# Shaping a nanobody against AcpK

A serine at the start of a helix marks the site on our target, AcpK, an acyl carrier protein of polyketide biosynthesis in Actinomycetes.

Target sequence: MNEAEIFALIRAQLIEIVPEAADVEITLDHSMRDLGANSIDRMDVVITVQDELGIKVPNAELTRANDLRSLVELFSAHASAHA

Starting nanobody: EVKLVESGGGLVQPGGSLRLSCAASGGSSSDLLMGWYRQTPGKQRDLVADITRQGWSMYGDSVKGRFTISRDNTKNTVYLQMNSLKPEDTAVYYCARLDSESARRRRNEYDYWGQGTQVTVSS

Backbone model:
């Protein structure tokens, strides 16, 4: 799964958990906070996307990924290593 | 019943630092999220930072890189380290705690709020 596909997955899960995020054109430069998420919403999105990708990223790395670009890059790196 | 007690506010010069503490007493087993909000006159409370029991945190854009939220679960205490303070950081800072899924579903609602502590950044 390439980075564009990973971004689309994160976007879909974010909208499901935080419906207000659909009111904005979501970009890689947004943080989930910009889109209305609090930290527990972010935790839920990340856990769900990891399950969908079949990966497990160390929590320390996940807690430091604060915008969508860094999160996509992190997930892409782990999904590629798992392949 | 949870009670939140803030401390650490005060007057500081621009470029200075303060550390806020929020000690929670009572019903700690339900702790989903704790956070710091700030309010200036005529404005709504703005998120400064929040943190889950598991240590997941986020920051408001204006404080990112200068403020650090942390927690000590053994003391039921959340801290806000504020560095490189600016006059724009002058506000009343409120601690908040979310314990229930029903409050979470209502968005931007917290079960408990502290009384607030004044932070003033002025020469």
């Amino acid at each position: 799964m390439n980075e564009a596909e990973i971004f689309a997955l994160i976007r879909a899960q974010l909208i499901e958990i935080v419906p207000e995020a659909a009111d904005v054109e979501i970009t890689l430069d947004h943080s989930m906070r910009d889109l209305g998420a609090n930290s527990i919403d972010r935790m839920d999105v990340v856990i769900t996307v990891q399950d969908e990708l079949g990966i497990k990223v160390p929590n320390a790395e996940l807690t430091r990924a604060n915008d969508l670009r860094s999160l996509v890059e992190l997930f892409s790196a782990h999904a590629s290593a798992h392949a | 019943e949870v009670k939140l007690v803030e401390s650490g506010g005060g007057l500081v010069q621009p470029g200075g630092s303060l550390r806020l503490s929020c000690a929670a007493s009572g019903g700690s087993s339900s702790d989903l999220l704790m956070g710091w909000y700030r309010q200036t006159p005529g404005k709504q409370r703005d998120l400064v930072a929040d943190i889950t029991r598991q240590g997941w945190s986020m920051y408001g854009d204006s404080v990112k890189g200068r403020f650090t939220i942390s927690r000590d679960n053994t003391k039921n205490t959340v801290y806000l380290q504020m560095n490189s303070l600016k006059p724009e950081d002058t506000a009343v800072y409120y601690c908040a705690r979310l314990d229930s899924e029903s409050a979470r579903r209502r968005r931007n609602e917290y079960d408990y709020w502290g009384q607030g502590t004044q932070v003033t950044v002025s020469s």

All structures and binding effects here are computed, not measured. Numbering runs sequentially along each chain, without an antibody scheme. Each mutant changes the working design, the best binder so far.

## L32I/I51M

Q: Is L32I/I51M worse at binding than the starting design?

A: Yes, it is predicted to be worse. Binder Leu32 in CDR1 rests on target Ile40, while binder Ile51 only grazes target Ser39. The mutant has no reliable pose, and neither change can be blamed alone.

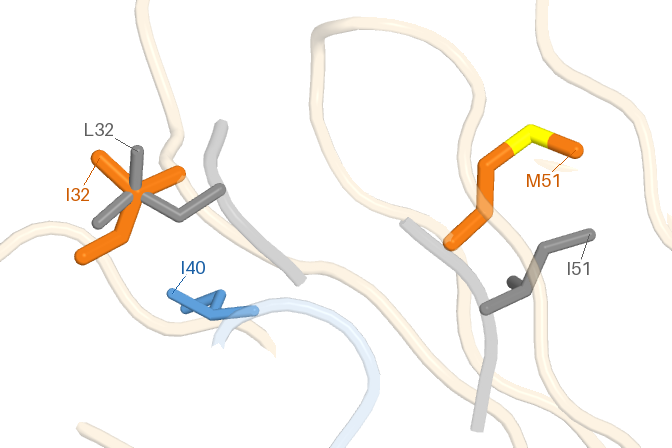
L32I/I51M near target Ile40, with old side chains gray, new ones orange and target residues blue. Each close-up shows one of several predicted models, with close polar atoms joined by dashes; the description keeps to bonds found in a majority of the models.

## T52V

Q: Does T52V improve the fit to the target?

A: No, modelled binding worsens. Valine keeps this CDR2 position against target Ser39 and Ile40, but a backbone hydrogen bond between binder Trp56 and target Ser39 disappears. Since valine resembles threonine in shape, the missing hydroxyl may matter.

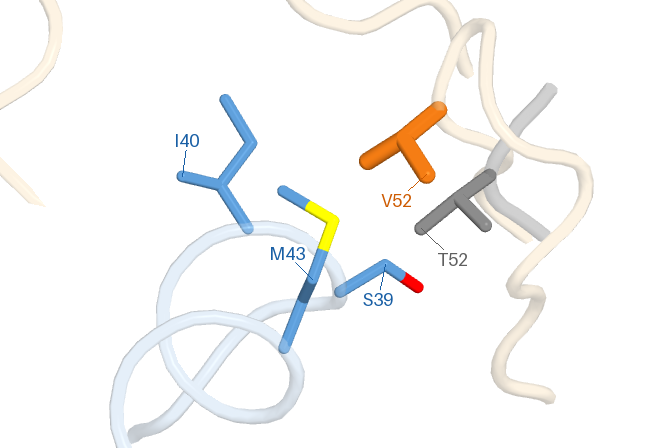
T52V beside target Ser39, Ile40 and Met43.

## Q54Y/R107K

Q: Does Q54Y/R107K make the nanobody bind better?

A: No, predicted binding is far worse. Binder Gln54 touches target Met43, and Arg107 in CDR3 forms salt bridges with target Glu20 and Asp41. Lysine keeps the charge and tyrosine adds bulk, but without a dependable pose the cause stays open.

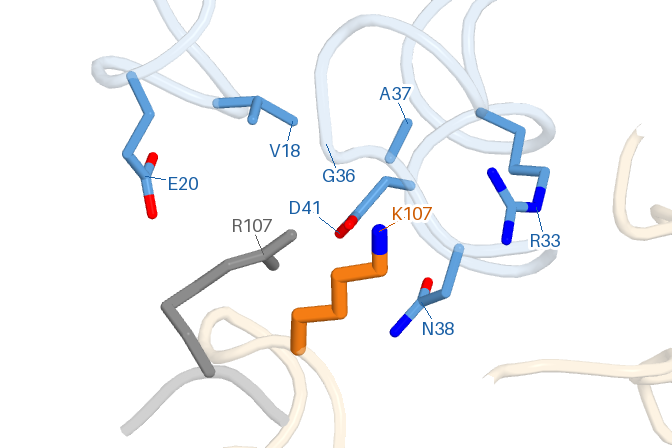
R107K laid onto the earlier pose, near target Glu20, Gly36 and Asp41.

## T52F

Q: Could T52F cost the binder some grip?

A: Yes, the predicted grip loosens, and the mutant cannot be placed with confidence. Binder Thr52 sits against target Ser39 and Ile40, where a phenyl ring may be too large.

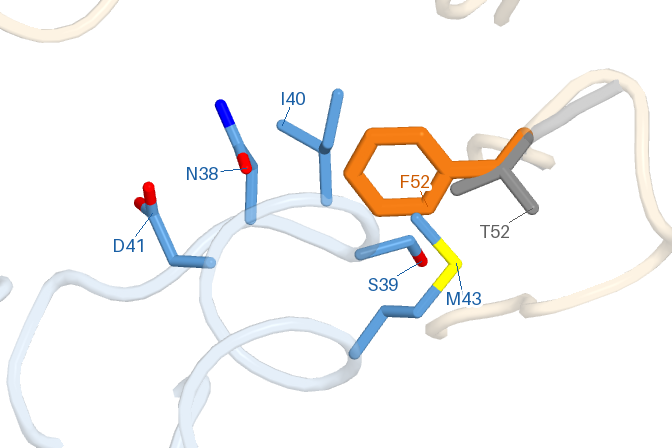
T52F laid onto the earlier pose, near target Ser39, Ile40 and Met43.

## M58D

Q: Is M58D a poorer binder than the working design?

A: No, it is predicted to be better, and we keep it. Met58 in CDR2 lies across target Arg33, Ala37, Asn38, Ser39 and Arg42. Aspartate gives up much of that packing but forms a salt bridge with target Arg33. Charge pairing seems to outweigh even the loss of binder Trp56's backbone hydrogen bond to target Ser39.

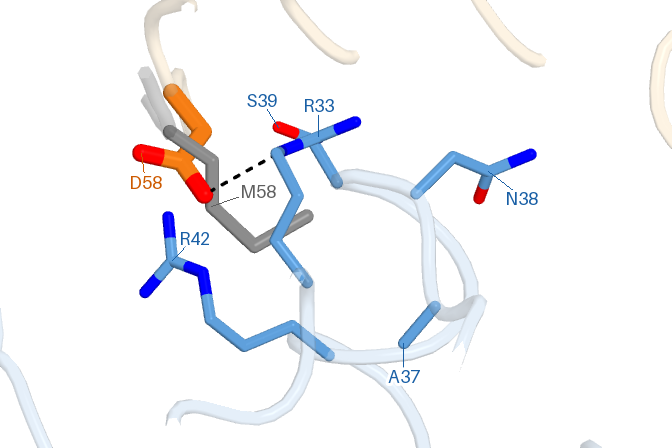
M58D among target Arg33, Ser39 and Arg42.

## Q54L/W56F/N108Y

Q: Does Q54L/W56F/N108Y improve complementarity?

A: Yes, computed binding improves, and all three changes carry forward. Binder Leu54 reaches beyond target Met43 to Ile47 and Asn59. Binder Phe56 keeps tryptophan's contacts with target Arg42, Met43, Val46 and Leu62, adding Ser39 and Thr63. Position 108, previously unengaged, hydrogen bonds to target Asn38 and touches Ile40.

The pose shifts, costing binder Leu33 and Asp50 some contact while binder Asp58 gains a salt bridge to target Arg42. Nonpolar side chains plausibly suit this largely greasy patch, but no single change earns the credit.

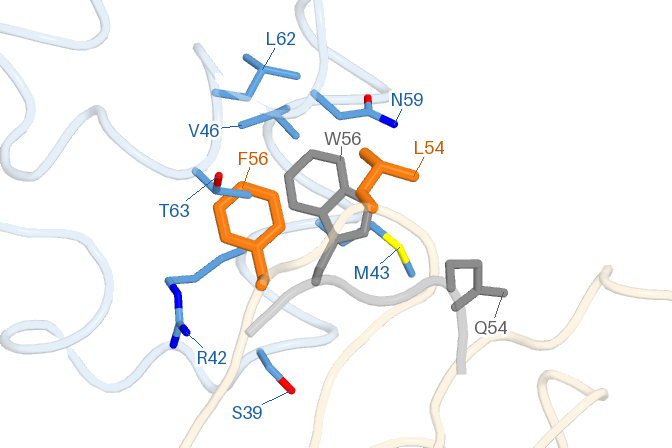
Q54L and W56F against target Met43, Val46, Asn59 and Leu62.

## L54F/R106G/E109T

Q: Does L54F/R106G/E109T strengthen binding?

A: No, predicted binding falls sharply. Binder Phe54 touches more of the target, but the pose shifts and binder Phe56 leaves target Leu62 and Thr63. Glycine removes binder Arg106's salt bridges to target Glu20 and Asp41, while position 109 stays unengaged. The two rings may compete for one surface.

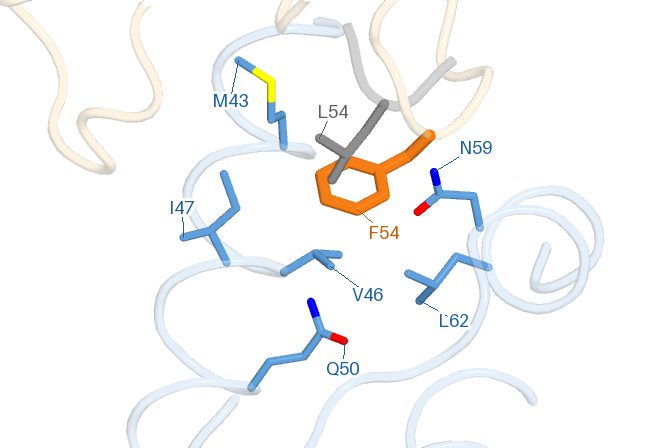
L54F beside target Met43, Val46, Ile47 and Leu62.

## D58Q

Q: Could D58Q loosen the binder's hold?

A: Yes, the modelled hold is far weaker. Neutral glutamine loses the salt bridges to target Arg33 and Arg42 and the hydrogen bond to Ser39's backbone, and simply leans on target Asn38. This isolated change argues for a short, acidic side chain here.

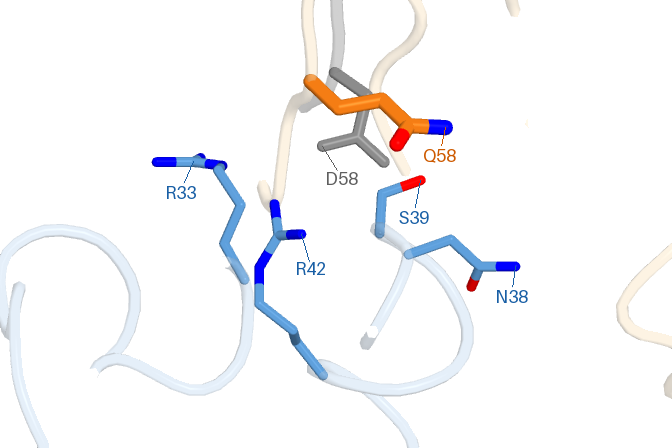
D58Q near target Arg33, Asn38, Ser39 and Arg42.

## T52N/D58N

Q: Is T52N/D58N worse at binding than the working design?

A: Yes, far worse in the prediction, with no trustworthy pose. At 58, asparagine keeps aspartate's size but lacks its charge, which probably hurts beside the target's arginines. Replacing binder Thr52, which touches target Ser39, Ile40 and Met43, may contribute too.

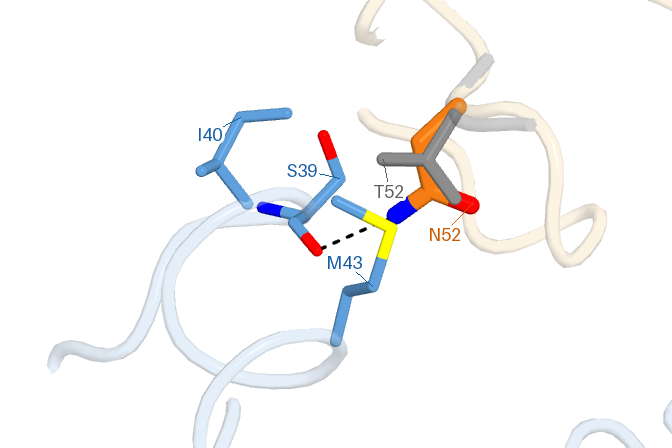
T52N beside target Ser39, Ile40 and Met43.

## Y108D

Q: Does Y108D make the surfaces match better?

A: No, predicted binding is about unchanged, so tyrosine stays. Aspartate drops the contacts with target Asn38 and Ile40, and binder Arg106 loses its salt bridges. Binder Asp58 and Arg107 now touch target Asn38, which may compensate, or the lost contacts may be worth little.

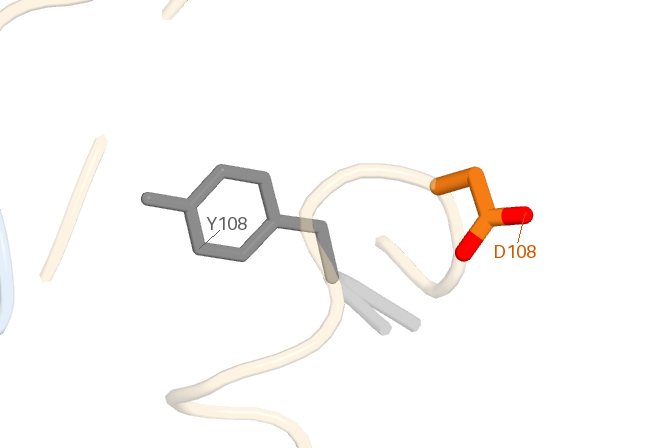
Y108D with the old binder laid onto the new pose and no target residue close enough to draw.

## S57I/E101R

Q: Does S57I/E101R help the nanobody bind?

A: Yes, predicted binding goes up, and both changes join the working design. Position 57 keeps its backbone hydrogen bonds to target Arg33 and Arg42. In CDR3, Glu101 has no lasting contact, whereas Arg101 forms a salt bridge with target Asp44. Binder Arg106 also gains contact with target Val18. The charge reversal is a plausible cause, though it is not tested alone.

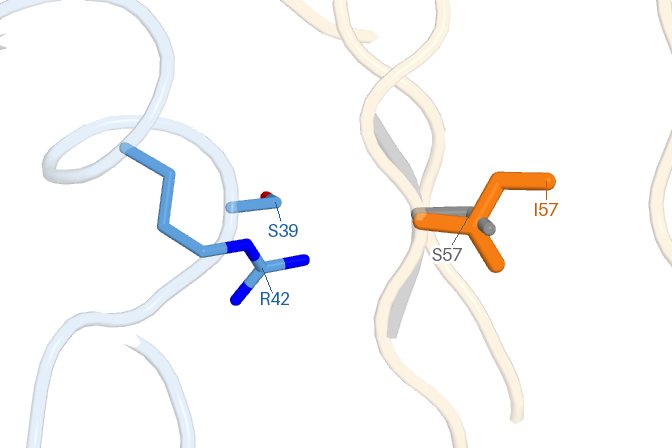
S57I near target Ser39 and Arg42.

## I57T

Q: Could I57T weaken the grip?

A: No, the expected grip stays much as before, and we retain isoleucine. Threonine makes the same hydrogen bonds to target Arg33 and Arg42. These use the binder's backbone, which probably explains the tolerance.

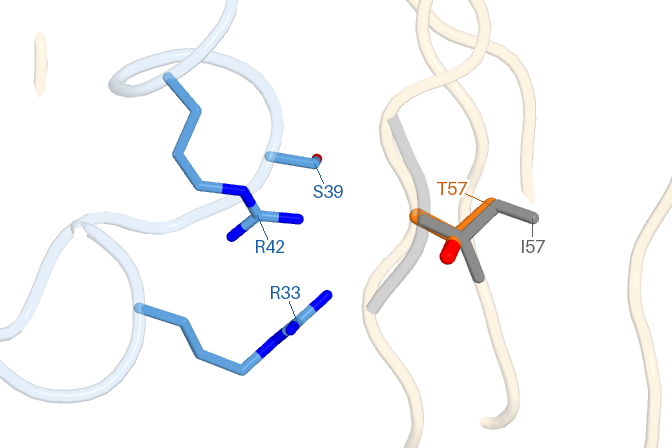
I57T near target Arg33, Ser39 and Arg42.

## L54F/F56H/I57E

Q: Does L54F/F56H/I57E bind less well than the working design?

A: Yes, it is predicted to bind far less well, and no convincing pose emerges. Binder Leu54 and Phe56 cover the nonpolar patch around target Met43. Enlarging one and making the other polar may spoil that fit, but the added glutamate's effect cannot be separated.

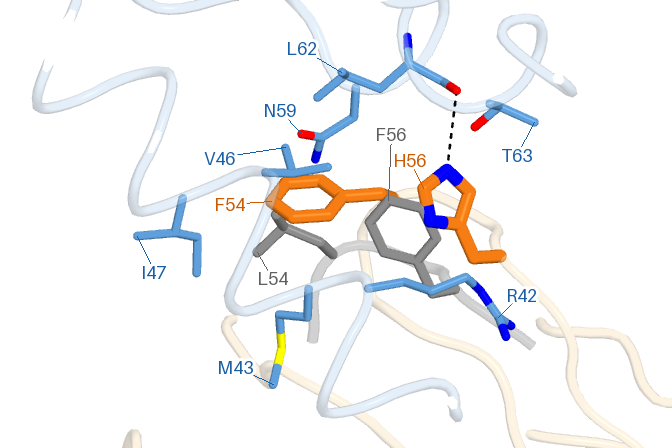
L54F and F56H by target Met43, Val46, Ile47 and Leu62.

## R53W/F56N

Q: Does R53W/F56N improve the interface?

A: No, computed binding worsens greatly. Binder Arg53 only brushes the target, and tryptophan finds no stable contact. Binder Asn56 keeps target Ser39 and Met43 but loses Arg42, Val46, Leu62 and Thr63. Losing the ring's coverage is the likelier cause.

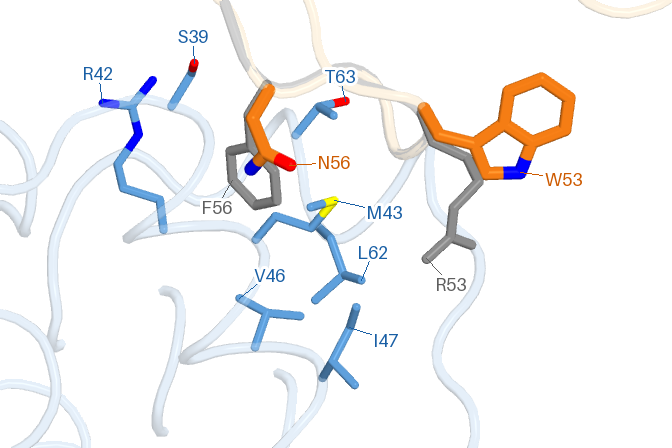
R53W/F56N near target Met43, Val46, Ile47 and Leu62.

## F56H/R106M

Q: Does F56H/R106M give tighter binding?

A: No, predicted binding is far weaker. In a shifted pose, binder His56 misses target Val46, Leu62 and Thr63, and binder Met106 cannot form salt bridges with target Glu20 and Asp41. Either loss could matter, though again a polar residue at 56 accompanies a large drop.

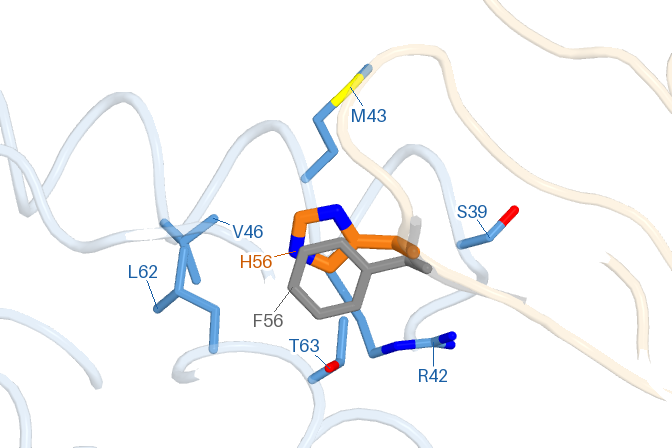
F56H near target Arg42, Met43, Val46 and Leu62.

## I57T/R106G

Q: Could I57T/R106G cost the binder some of its hold?

A: No, the modelled hold is comparable, and the working design stands. Binder Thr57 preserves the backbone bonds. Glycine gives up Arg106's contacts, but neighbouring binder Arg105 takes over at target Val18, Glu20 and Gly36. This arginine-rich loop appears able to supply a substitute.

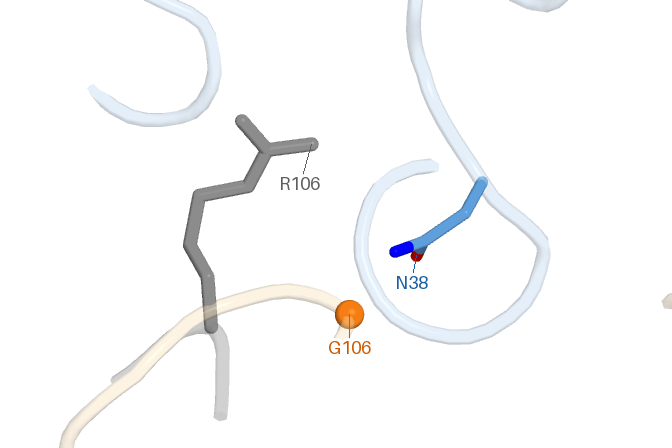
R106G near target Asn38, with the old binder laid onto the new pose.

## L54R/I57V/D58G

Q: Is L54R/I57V/D58G a weaker binder than the working design?

A: Yes, it is predicted to be far weaker, and its placement is uncertain. Arginine brings charge to a position facing target Met43 and Ile47, while glycine removes the partner of target Arg33 and Arg42. Both seem likelier causes than the conservative change at 57.

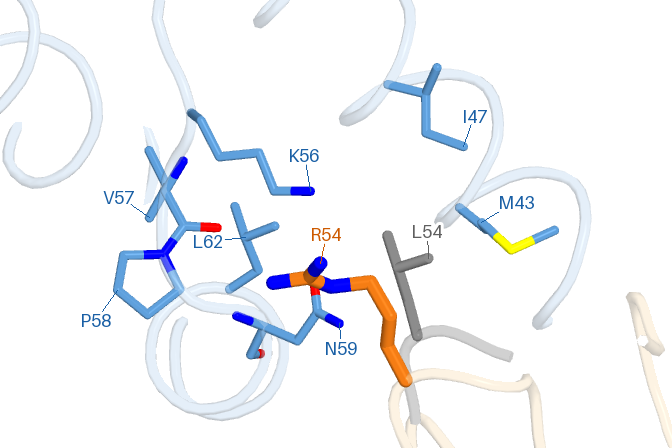
L54R laid onto the earlier pose, near target Met43, Ile47 and Asn59.

## L33R/L54I/R106Y

Q: Does L33R/L54I/R106Y complement the target better?

A: No, predicted binding worsens. Binder Arg33 keeps leucine's contact with target Ile40 and adds a hydrogen bond to Ser39. However, binder Ile54 no longer reaches target Ile47, and binder Tyr106 holds none of arginine's contacts. The losses seem to outweigh the gain.

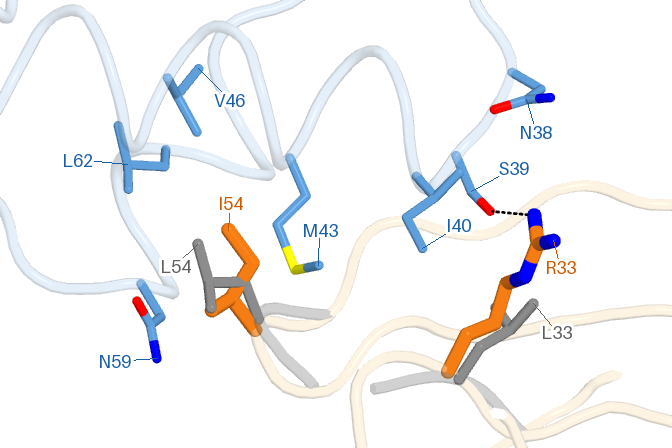
L33R and L54I near target Ser39, Ile40, Met43 and Asn59.

## What AcpK wants from a binder

The best design carries Q54L/W56F/S57I/M58D/E101R/N108Y. Its interface is confidently modelled, and it is predicted to bind far better than the start.

Final sequence: EVKLVESGGGLVQPGGSLRLSCAASGGSSSDLLMGWYRQTPGKQRDLVADITRLGFIDYGDSVKGRFTISRDNTKNTVYLQMNSLKPEDTAVYYCARLDSRSARRRRYEYDYWGQGTQVTVSS

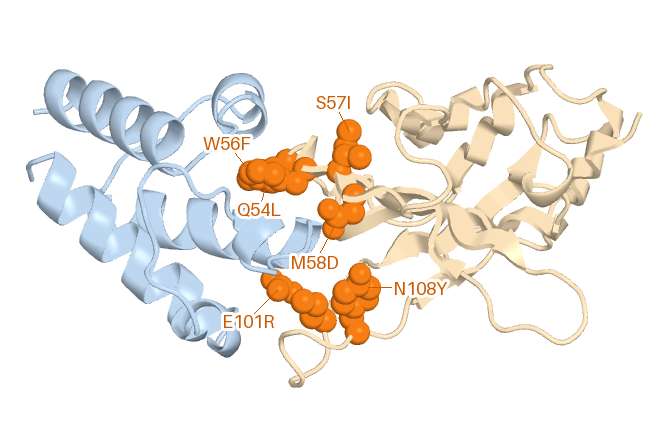
The final complex, with the target pale blue, the binder pale orange and side chains that differ from the start as orange spheres.

The predictions favor an interface carried by CDR2. The clearest preference is for aspartate at binder position 58, pairing with target Arg33 and Arg42. Binder Leu54 and Phe56 cover the nonpolar patch of target Met43, Val46, Ile47 and Leu62, while the binder's small Thr52 fits against target Ser39 and Ile40. Position 57 bonds through its backbone and accepts isoleucine or threonine.

In CDR3, the predictions favor arginines facing target Glu20, Asp41 and Asp44, supplied by binder Arg101 and Arg106, although positions 106 and 108 tolerate some substitution. They disfavor removing the charge at 58 or placing valine or phenylalanine at 52. On the evidence of combined changes only, they also disfavor polar residues at 56 and aromatic or positively charged ones at 54.